Antibody Fv design against a HEPN domain-containing protein

Target, a HEPN domain-containing protein: MAREESFYPADWLRIAERDLRRVEHLLGVQDPQAAGYFLQQAVEKFLKAFLLSKGWKLQRIHDLEVLLNEALAYDSDLESFRSACQKVSGFYLLERYPHIEEAGLTDDDVHESLGQVEELIEKIRAEVAQ

Starting Fv, with its heavy chain (HC) and light chain (LC) each numbered sequentially: VH: QVQLQESGPGLVKPSETLSLTCTVSGFSDDDYSTHWVRQAPGKGLEWLGVIYDFGYTKYNTPFTSRLTISVDTSKNQFSLKLSSVTAADTAVYYCARGGFTYLTHWGQGTLVTVSS VL: EIVLTQSPDFQSVTPKEKVTITCRASQSVSKLLHWYQQKPDQSPKLLIKHASRLMSGIPSRFSGSGSGTDFTLTINSLEAEDAATYYCQQSHNSRATFGQGTKLEIK

The predicted pose of the binder on its target:
């Protein structure tokens, strides 16, 4: 089971980048709820790429705030992304629980969240690409 | 190196459509969006709109009825069309590319004059 | 619509002095505020992204700070080549706006 998942930071970075491009595609076809889901997936994979590059042992964690807490051990400046990680972590729950409250994500919600995690993604790219 | 070049007519008659092309050369992994920004003579920068590489667009509110931004990815070209122009649309027009929120690379700009 | 108000509109400055330019947003933009320099007859140039992140190739005398509604661009030891107009820009909801600009001239 666990042997099918890569331990290489570069593999996780590549898959994170792929999910990030899916966010843009889904916004282009006006499916912001699916776009939000893939934004959560992208950030999860970016954080795992960062953690693995620091010697972290791969774990099956999907909550972005939990992954951020793990990442703080290696870079305490990442604390500034806590609010963004909390918000984006919730996008997974919105897609998973199809309740009809008309509180679904909009294109603007997803684009705003992309801006809020942009610096986090860029920091991780720079760290892992080295 | 990423380079952007605006092209199109420098003179447009009132009530007609201003049409510009931005040709992009070079490659950057960090670029997601192309913007159009204009600057009237002696004035500040005015954002017109953005297109993301897969076609999502957003326009500045005053321009939503007159502005179309499009992309032809096979030619690495981005287009601006602004209909029903007046003298108030006389400006230097820039295209720019960047991340999700900032504009990293700018073209040199092209002056478009709206006059009879 | 988010309005960005810069201060001052114009400042005449002496080389080697510290210059501070402010940008105030009409509502919070978090850290999504960026600074540009535009010299006469040139295209704008990105100096600082995400309020404080200095772009590669920009001299270290430039720095940025702030979050929410109040932002500052600082030039710690002004050089003659820094004479330009400076703009702040935000991108809340994928709609960008620019401040009105701050022109710096050398005395």
């Amino acid at each position: 089971m666990a042997r099918e998942e890569s331990f290489y930071p570069a593999d996780w970075l590549r898959i994170a980048e792929r999910d990030l491009r899916r966010v843009e595609h889904l916004l282009g076809v006006q499916d912001p709820q699916a776009a939000g889901y893939f934004l959560q997936q992208a950030v999860e994979k970016f954080l795992k790429a960062f953690l693995l590059s620091k010697g972290w042992k791969l774990q099956r964690i999907h909550d972005l705030e939990v992954l951020l807490n793990e990442a703080l051990a290696y870079d305490s400046d990442l604390e500034s992304f806590r609010s963004a990680c909390q918000k984006v972590s919730g996008f997974y729950l919105l897609e998973r629980y199809p309740h009809i409250e008309e509180a679904g994500l909009t294109d603007d919600d997803v684009h705003e969240s992309l801006g809020q995690v942009e610096e986090l993604i860029e920091k991780i790219r720079a760290e892992v690409a080295q | 190196q990423v380079q952007l070049q605006e092209s199109g007519p420098g003179l447009v008659k009132p009530s007609e459509t201003l049409s510009l092309t931005c040709t992009v050369s070079g490659f950057s992994d960090d670029d997601y969006s192309t913007h159009w920004v204009r600057q009237a003579p002696g004035k500040g920068l005015e954002w017109l709109g953005v297109i993301y590489d897969f076609g999502y667009t957003k326009y500045n509110t005053p321009f939503t009825s007159r502005l179309t931004i499009s992309v032809d990815t096979s030619k690495n070209q981005f287009s601006l069309k602004l209909s029903s122009v007046t003298a108030a649309d006389t400006a230097v027009y820039y295209c720019a590319r960047g991340g999700f929120t900032y504009l990293t690379h700018w073209g040199q700009g092209t002056l478009v004059t709206v006059s009879s | 619509e988010i309005v960005l108000t810069q201060s001052p509109d114009f400042q005449s400055v002496t080389p080697k002095e510290k210059v501070t330019i402010t940008c105030r947003a009409s509502q919070s933009v978090s850290k999504l505020l960026h600074w540009y320099q535009q010299k006469p007859d040139q295209s704008p140039k990105l100096l600082i992204k995400h309020a404080s992140r200095l772009m590669s190739g920009i001299p270290s005398r430039f720095s940025g700070s702030g979050s929410g509604t109040d932002f500052t661009l600082t030039i710690n030891s002004l050089e003659a080549e820094d004479a330009a107009t400076y703009y702040c820009q935000q991108s809340h909801n994928s709609r960008a706006t620019f401040g009105q600009g701050t022109k710096l001239e050398i005395k």

All structures and binding effects here are computed predictions, not measurements.

1. HC phenylalanine 100 to tyrosine, with LC lysine 31 to arginine. HC Phe100, in CDR-H3, lies against target Leu20, Glu24, Leu114 and Glu118, and LC Lys31 forms a salt bridge with target Glu119. This variant has increased predicted affinity relative to the starting design and becomes the running best. The tyrosine hydrogen-bonds to target Glu24 and gives up Leu20, while the arginine keeps the bridge and adds packing against Glu119. A hydroxyl plausibly suits this partly acidic patch, though either mutation could be responsible.

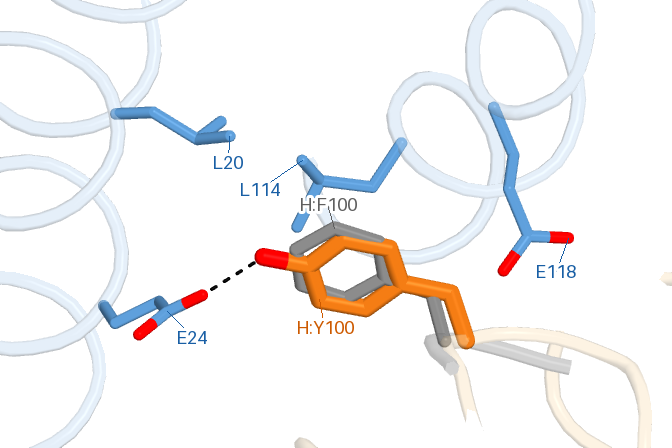
HC phenylalanine 100 to tyrosine, with the old side chain gray, the new one orange, and target Leu20, Glu24, Leu114 and Glu118 blue. Throughout, dashed lines are the polar contacts of just the one model drawn; a bond that most other predictions lack is treated as absent in the text.

2. HC tyrosine 102 to histidine, with LC histidine 92 to tyrosine. HC Tyr102, in CDR-H3, rests on target Glu118 and Glu122 and hydrogen-bonds to the latter; LC His92 grazes target Glu112. For this pair, predicted binding goes down sharply. The pose shifts, the new histidine only skims its glutamates, and the new tyrosine finds little contact. The smaller ring at HC 102 may lack the necessary reach.

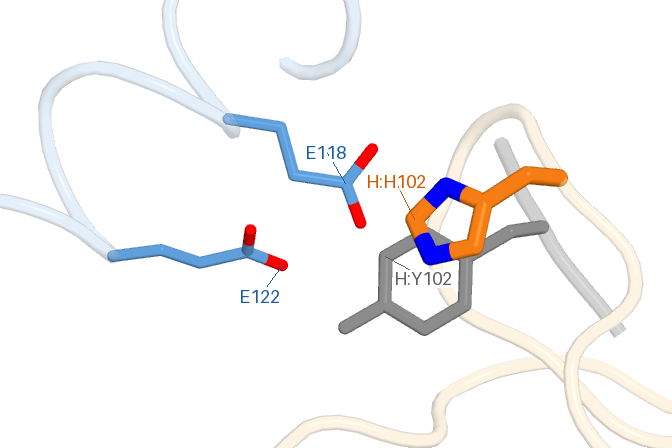
HC tyrosine 102 to histidine, with target Glu118 and Glu122.

3. HC threonine 101 to serine, with LC arginine 53 to threonine. HC Thr101, in CDR-H3, sits against target Gly115 and hydrogen-bonds to Glu118 through backbone and side chain; LC Arg53 brushes target Lys123. Against the running best, the pair likely loses on binding. The Fv docks differently, and neither new residue keeps a consistent contact. The threonine methyl may help seat CDR-H3, or losing a positive charge near this acidic surface may matter.

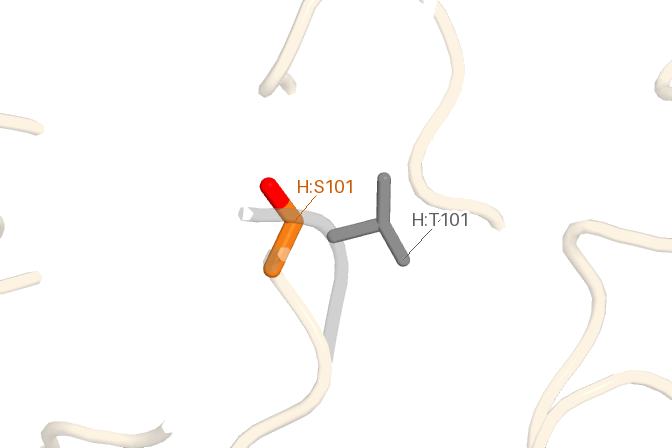
HC threonine 101 to serine, with the old binder overlaid on the new pose and no target residue near enough to draw.

4. HC tyrosine 52 to leucine, with HC tyrosine 100 to lysine. HC Tyr52, in CDR-H2, leans on target His111, while HC Tyr100 engages target Glu24, Leu114 and Glu118. When you put both into the binder, modelled affinity falls steeply. In a different pose, the leucine meets target Leu26 and Val29, and the lysine meets Gly28. Positive charge apparently cannot replace the packing of the lost rings.

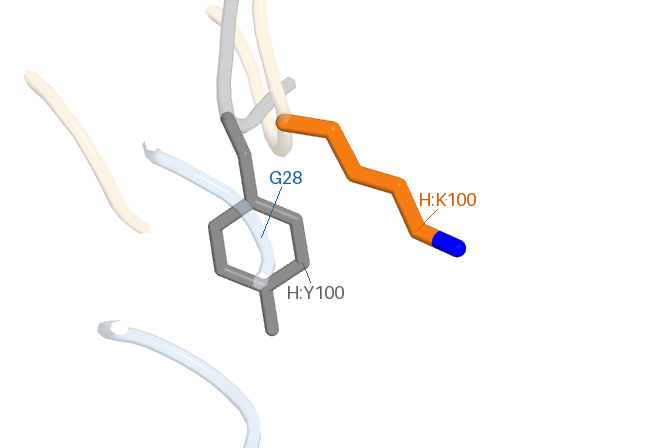
HC tyrosine 100 to lysine beside target Gly28, with the old binder overlaid on the new pose.

5. HC phenylalanine 54 to tyrosine, with LC histidine 50 to arginine. HC Phe54 covers target Glu24 and Gly28; LC His50, in CDR-L2, hydrogen-bonds to target Glu118 and lies against Glu119. The variant's predicted affinity is greatly decreased relative to the running best. The tyrosine also reaches target Leu27 and His111, and the arginine bridges to Glu118, Glu119 and Glu122. However, HC Thr101 and Tyr102 lose part of their hold on target Glu118, and HC Tyr32 loses its bond to target Arg125. The long arginine may be crowding CDR-H3.

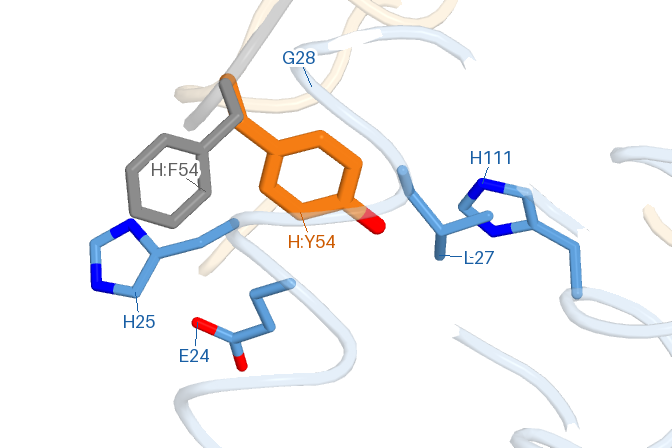
HC phenylalanine 54 to tyrosine, with target Glu24, His25, Leu27, Gly28 and His111.

6. HC aspartate 30 to tyrosine. HC Asp30, in CDR-H1, makes only glancing contact with target Arg125 in the running best. With this mutation, predicted binding goes up, and it is carried forward. The ring lies against target Arg125, and LC His50 gains a hydrogen bond to target Glu122. A broad aromatic face probably serves the arginine better than a carboxylate that pairs with it only in some models.

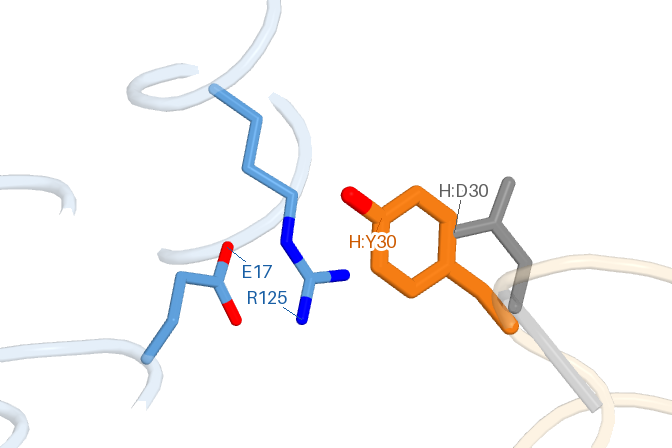
HC aspartate 30 to tyrosine, with target Glu17 and Arg125.

7. HC tyrosine 30 to aspartate, HC tyrosine 102 to phenylalanine, and LC asparagine 93 to phenylalanine. The old residues respectively rest on target Arg125, hydrogen-bond to Glu122 and skim Glu112. Against the running best, the trio likely loses heavily on binding. The aspartate bridges to target Arg125 and LC Phe93 covers target Asp108 and Glu112, but HC Phe102 lets go of target Glu122 and HC Thr101 loosens. Undoing step 6 probably costs something, and the missing HC 102 hydroxyl may add to it.

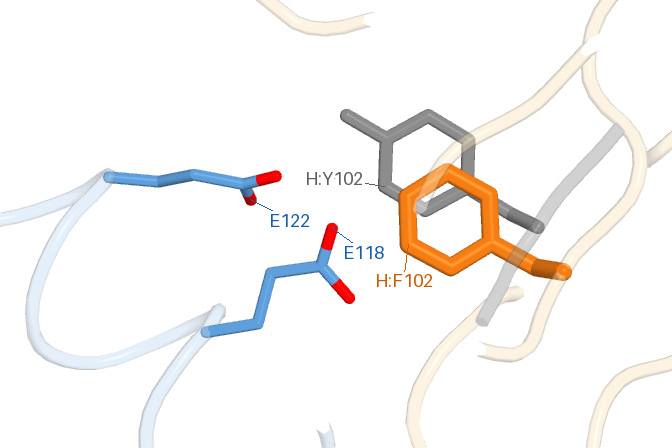
HC tyrosine 102 to phenylalanine, with target Glu118 and Glu122.

8. LC lysine 49 to arginine, with LC histidine 50 to leucine. LC Lys49, a framework residue, bridges to target Glu122, and LC His50 engages target Glu118, Glu119 and Glu122. When you put these into the binder, expected affinity falls sharply. No reliable pose emerges, so contacts cannot explain the result. Chemically, leucine seems a poor partner for clustered carboxylates.

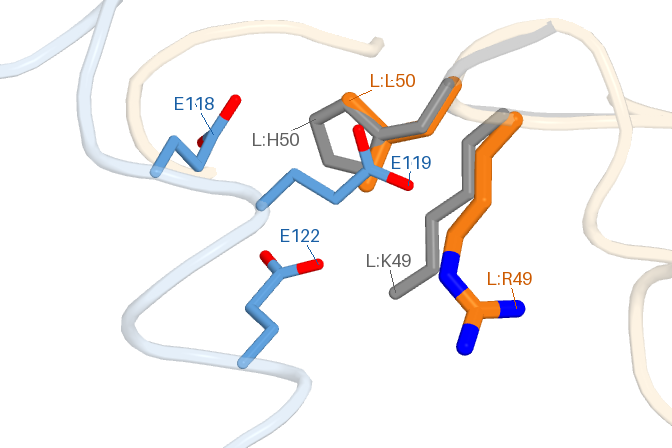
LC histidine 50 to leucine and lysine 49 to arginine, overlaid on the earlier pose with target Glu118, Glu119 and Glu122.

9. HC tyrosine 32 to arginine, with LC histidine 92 to leucine. HC Tyr32, in CDR-H1, touches target Glu24 and hydrogen-bonds to Arg125; LC His92, in CDR-L3, just reaches target Glu112. The variant shows increased computed affinity relative to the running best, and both mutations are kept. The arginine forms a salt bridge with target Glu24, despite nearby Arg21, and the leucine settles against Glu112. The bridge may outweigh the like-charge repulsion, although the leucine could also contribute.

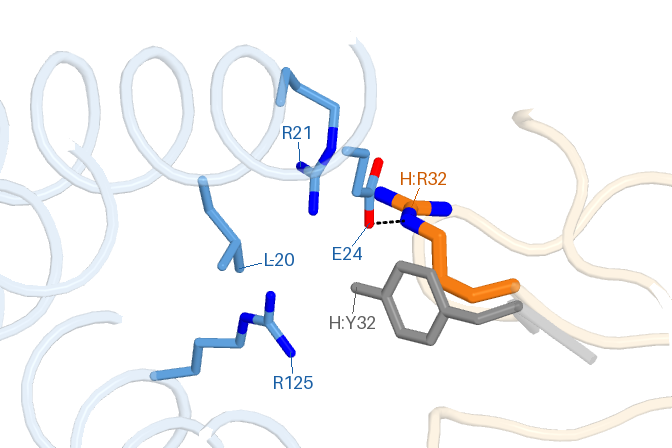
HC tyrosine 32 to arginine, with target Leu20, Arg21, Glu24 and Arg125.

10. HC tyrosine 52 to tryptophan, phenylalanine 54 to glycine, and tyrosine 56 to arginine. These CDR-H2 rings gather around target His111, with HC Phe54 also on target Glu24 and Leu27, and HC Tyr56 on target Asp107 and Asp108. For this set, predicted binding goes far down. The model cannot place the Fv with confidence, leaving the cause open. Stripping two rings while enlarging the third may spoil the loop's fit.

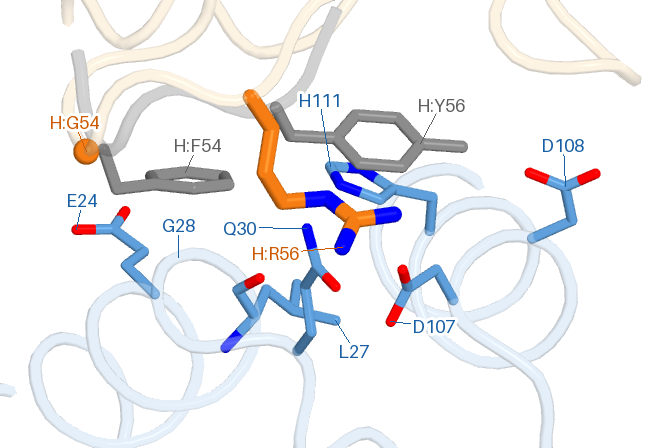
HC tyrosine 56 to arginine and phenylalanine 54 to glycine, overlaid on the earlier pose with target residues including Glu24, Leu27, Asp108 and His111.

11. HC tyrosine 30 to tryptophan, with LC arginine 53 to proline. HC Tyr30 rests on target Arg125; LC Arg53 now bridges to target Glu119, close to Lys123. Against the running best, the pair likely loses on binding by a wide margin. There is no dependable pose to interpret. Proline removes a useful charge and could distort CDR-L2, or tryptophan could be too bulky.

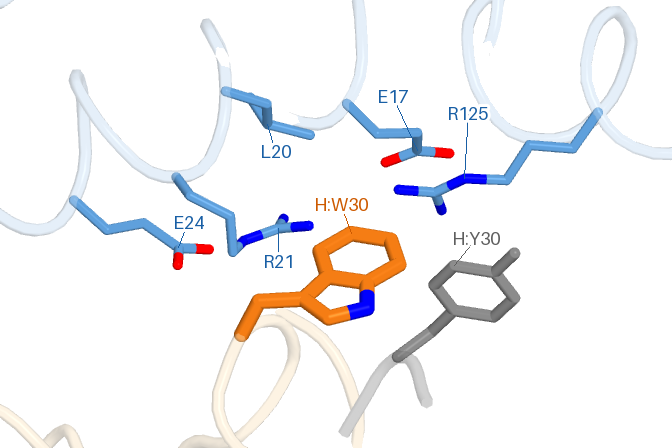
HC tyrosine 30 to tryptophan, overlaid on the earlier pose with target Glu17, Leu20, Arg21, Glu24 and Arg125.

12. HC lysine 58 to histidine, LC lysine 49 to tyrosine, and LC asparagine 93 to arginine. The lysines bridge to target Asp108 and Glu122 respectively, and the asparagine grazes Glu112. When you put all three into the binder, predicted affinity falls. The histidine and tyrosine hardly reach those acids, while the arginine bridges to target Glu112 and lies against Asp108. The new bridge seems not to repay those lost.

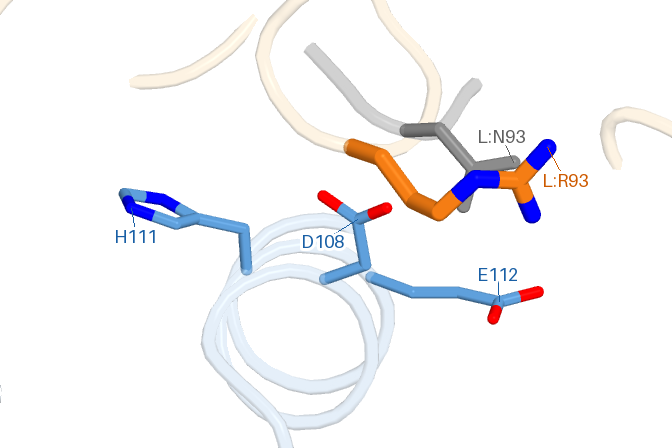
LC asparagine 93 to arginine, with target Asp108, His111 and Glu112.

13. HC tyrosine 52 to histidine, HC lysine 58 to arginine, and LC serine 91 to glycine. The tyrosine leans on target His111, the lysine bridges to Asp108, and the serine has no lasting target contact. The variant has increased modelled affinity relative to the running best, and all three mutations are kept. HC His52 hydrogen-bonds to target Glu24, and HC Arg58 keeps the bridge while covering target His111. HC Phe54 moves onto target Arg21 and His25, and the glycine stays out of contact. The rearranged CDR-H2 contacts plausibly help, but no mutation is isolated.

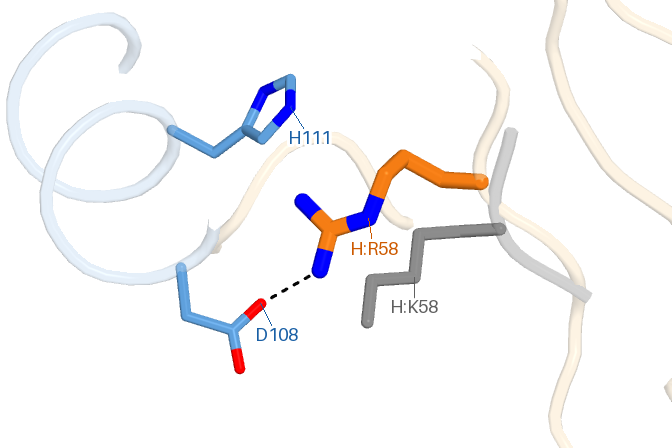
HC lysine 58 to arginine, with target Asp108 and His111.

14. LC asparagine 93 to serine, with LC serine 94 to alanine. These CDR-L3 residues hydrogen-bond to the backbone of target Glu112 and to His111, respectively. Here predicted binding stays about level, and the running best is unchanged. Both bonds disappear, though the alanine still touches target His111. HC His52 switches from target Glu24 to His111, and HC Tyr56 bonds to target Asp108, which may compensate.

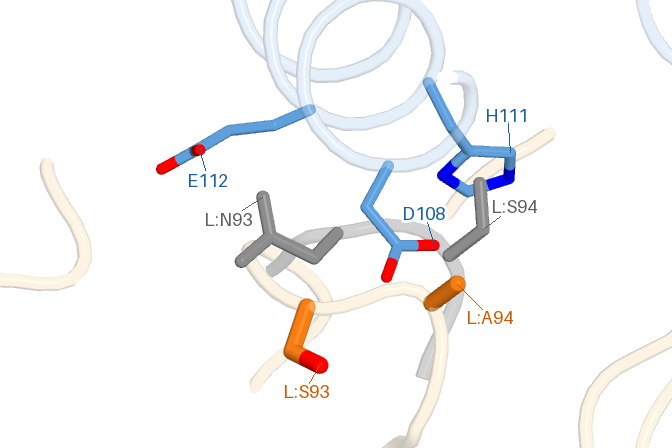
LC asparagine 93 to serine and serine 94 to alanine, with target Asp108, His111 and Glu112.

15. HC tyrosine 30 to phenylalanine, with HC arginine 58 to serine. The tyrosine lies on target Arg125, and the arginine holds Asp108 and His111. Against the running best, the pair likely loses badly on binding. The phenylalanine preserves the ring contact, but the serine is disengaged and HC His52 and Tyr56 leave target Glu24. Losing the arginine is therefore the likelier cause.

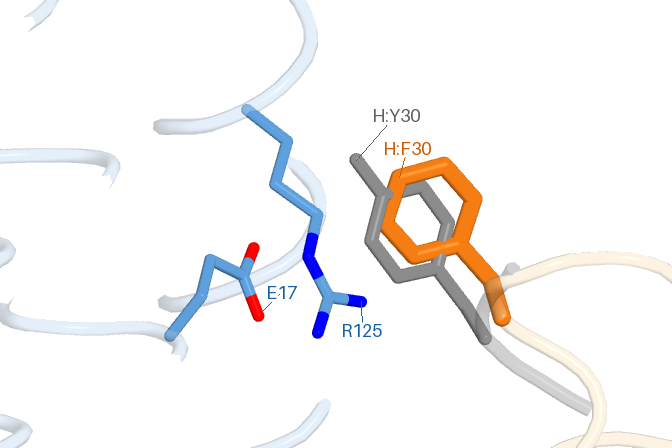
HC tyrosine 30 to phenylalanine, with target Glu17 and Arg125.

16. HC tyrosine 100 to aspartate, with LC serine 94 to tyrosine. HC Tyr100 spans target Leu20, Glu24, Leu114 and Glu118, and LC Ser94 hydrogen-bonds to target His111. When you put both into the binder, computed affinity falls steeply. The pose is too uncertain to supply contacts. Aspartate would presumably abandon the target's leucines and repel its glutamates, and the new tyrosine may not fit.

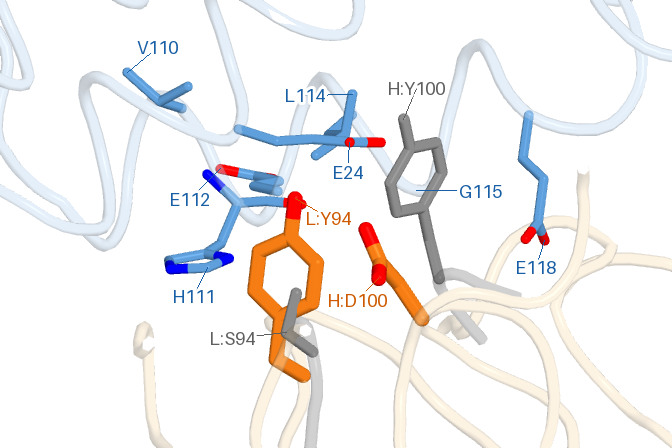
HC tyrosine 100 to aspartate and LC serine 94 to tyrosine, overlaid on the earlier pose with target residues including Glu24, His111, Leu114 and Glu118.

The overall best is the design from step 13, which has a confidently modelled interface and is predicted to bind far better than the start. It carries HC Tyr30, Arg32, His52, Arg58 and Tyr100, with LC Arg31, Gly91 and Leu92.

Final Fv: VH: QVQLQESGPGLVKPSETLSLTCTVSGFSDYDRSTHWVRQAPGKGLEWLGVIHDFGYTRYNTPFTSRLTISVDTSKNQFSLKLSSVTAADTAVYYCARGGYTYLTHWGQGTLVTVSS VL: EIVLTQSPDFQSVTPKEKVTITCRASQSVSRLLHWYQQKPDQSPKLLIKHASRLMSGIPSRFSGSGSGTDFTLTINSLEAEDAATYYCQQGLNSRATFGQGTKLEIK

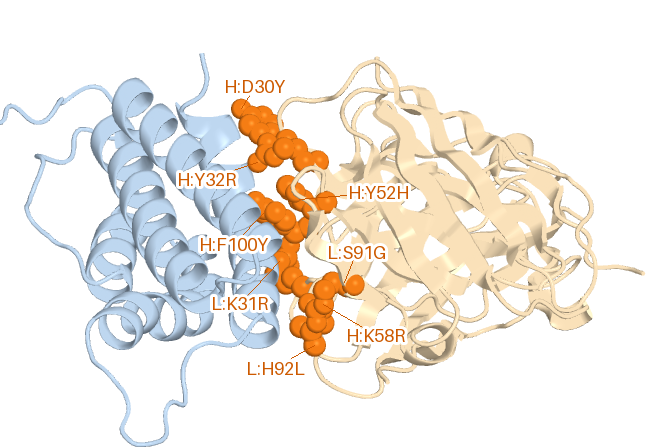
The final complex, with the target pale blue, the binder pale orange, and side chains that differ from the start as orange spheres.

On this acidic, helical surface, the predictions favor aromatic packing surrounded by well-placed positive charges. In CDR-H3 they favor HC Tyr100 against target Leu20 and Leu114 and bonded to Glu24, HC Thr101 on target Gly115 and Glu118, and HC Tyr102 bonded to target Glu122. The best design also keeps rings at HC 54 and 56. HC Tyr30 against target Arg125 is the only predicted gain traced to a single mutation.

The favored charges pair HC Arg32 with target Glu24, HC Arg58 with target Asp108, LC Arg31 with target Glu119, and LC Lys49 and Arg53 with target Glu122. Histidines at HC 52 and LC 50 supply compact hydrogen-bonding partners, and LC 93 and 94 tolerate small replacements.

The predictions disfavor variants that put a charge at HC 100, remove the HC 102 hydroxyl, trim HC 101, strip the rings from HC 54 and 56, swap LC His50 for arginine or leucine, or give up the charges at HC 58, LC 49 or LC 53. Each of these warnings comes from combined mutations, so individual blame is uncertain. Even here, variants that gain salt bridges while loosening CDR-H3's hold on target Glu118 are predicted to bind worse.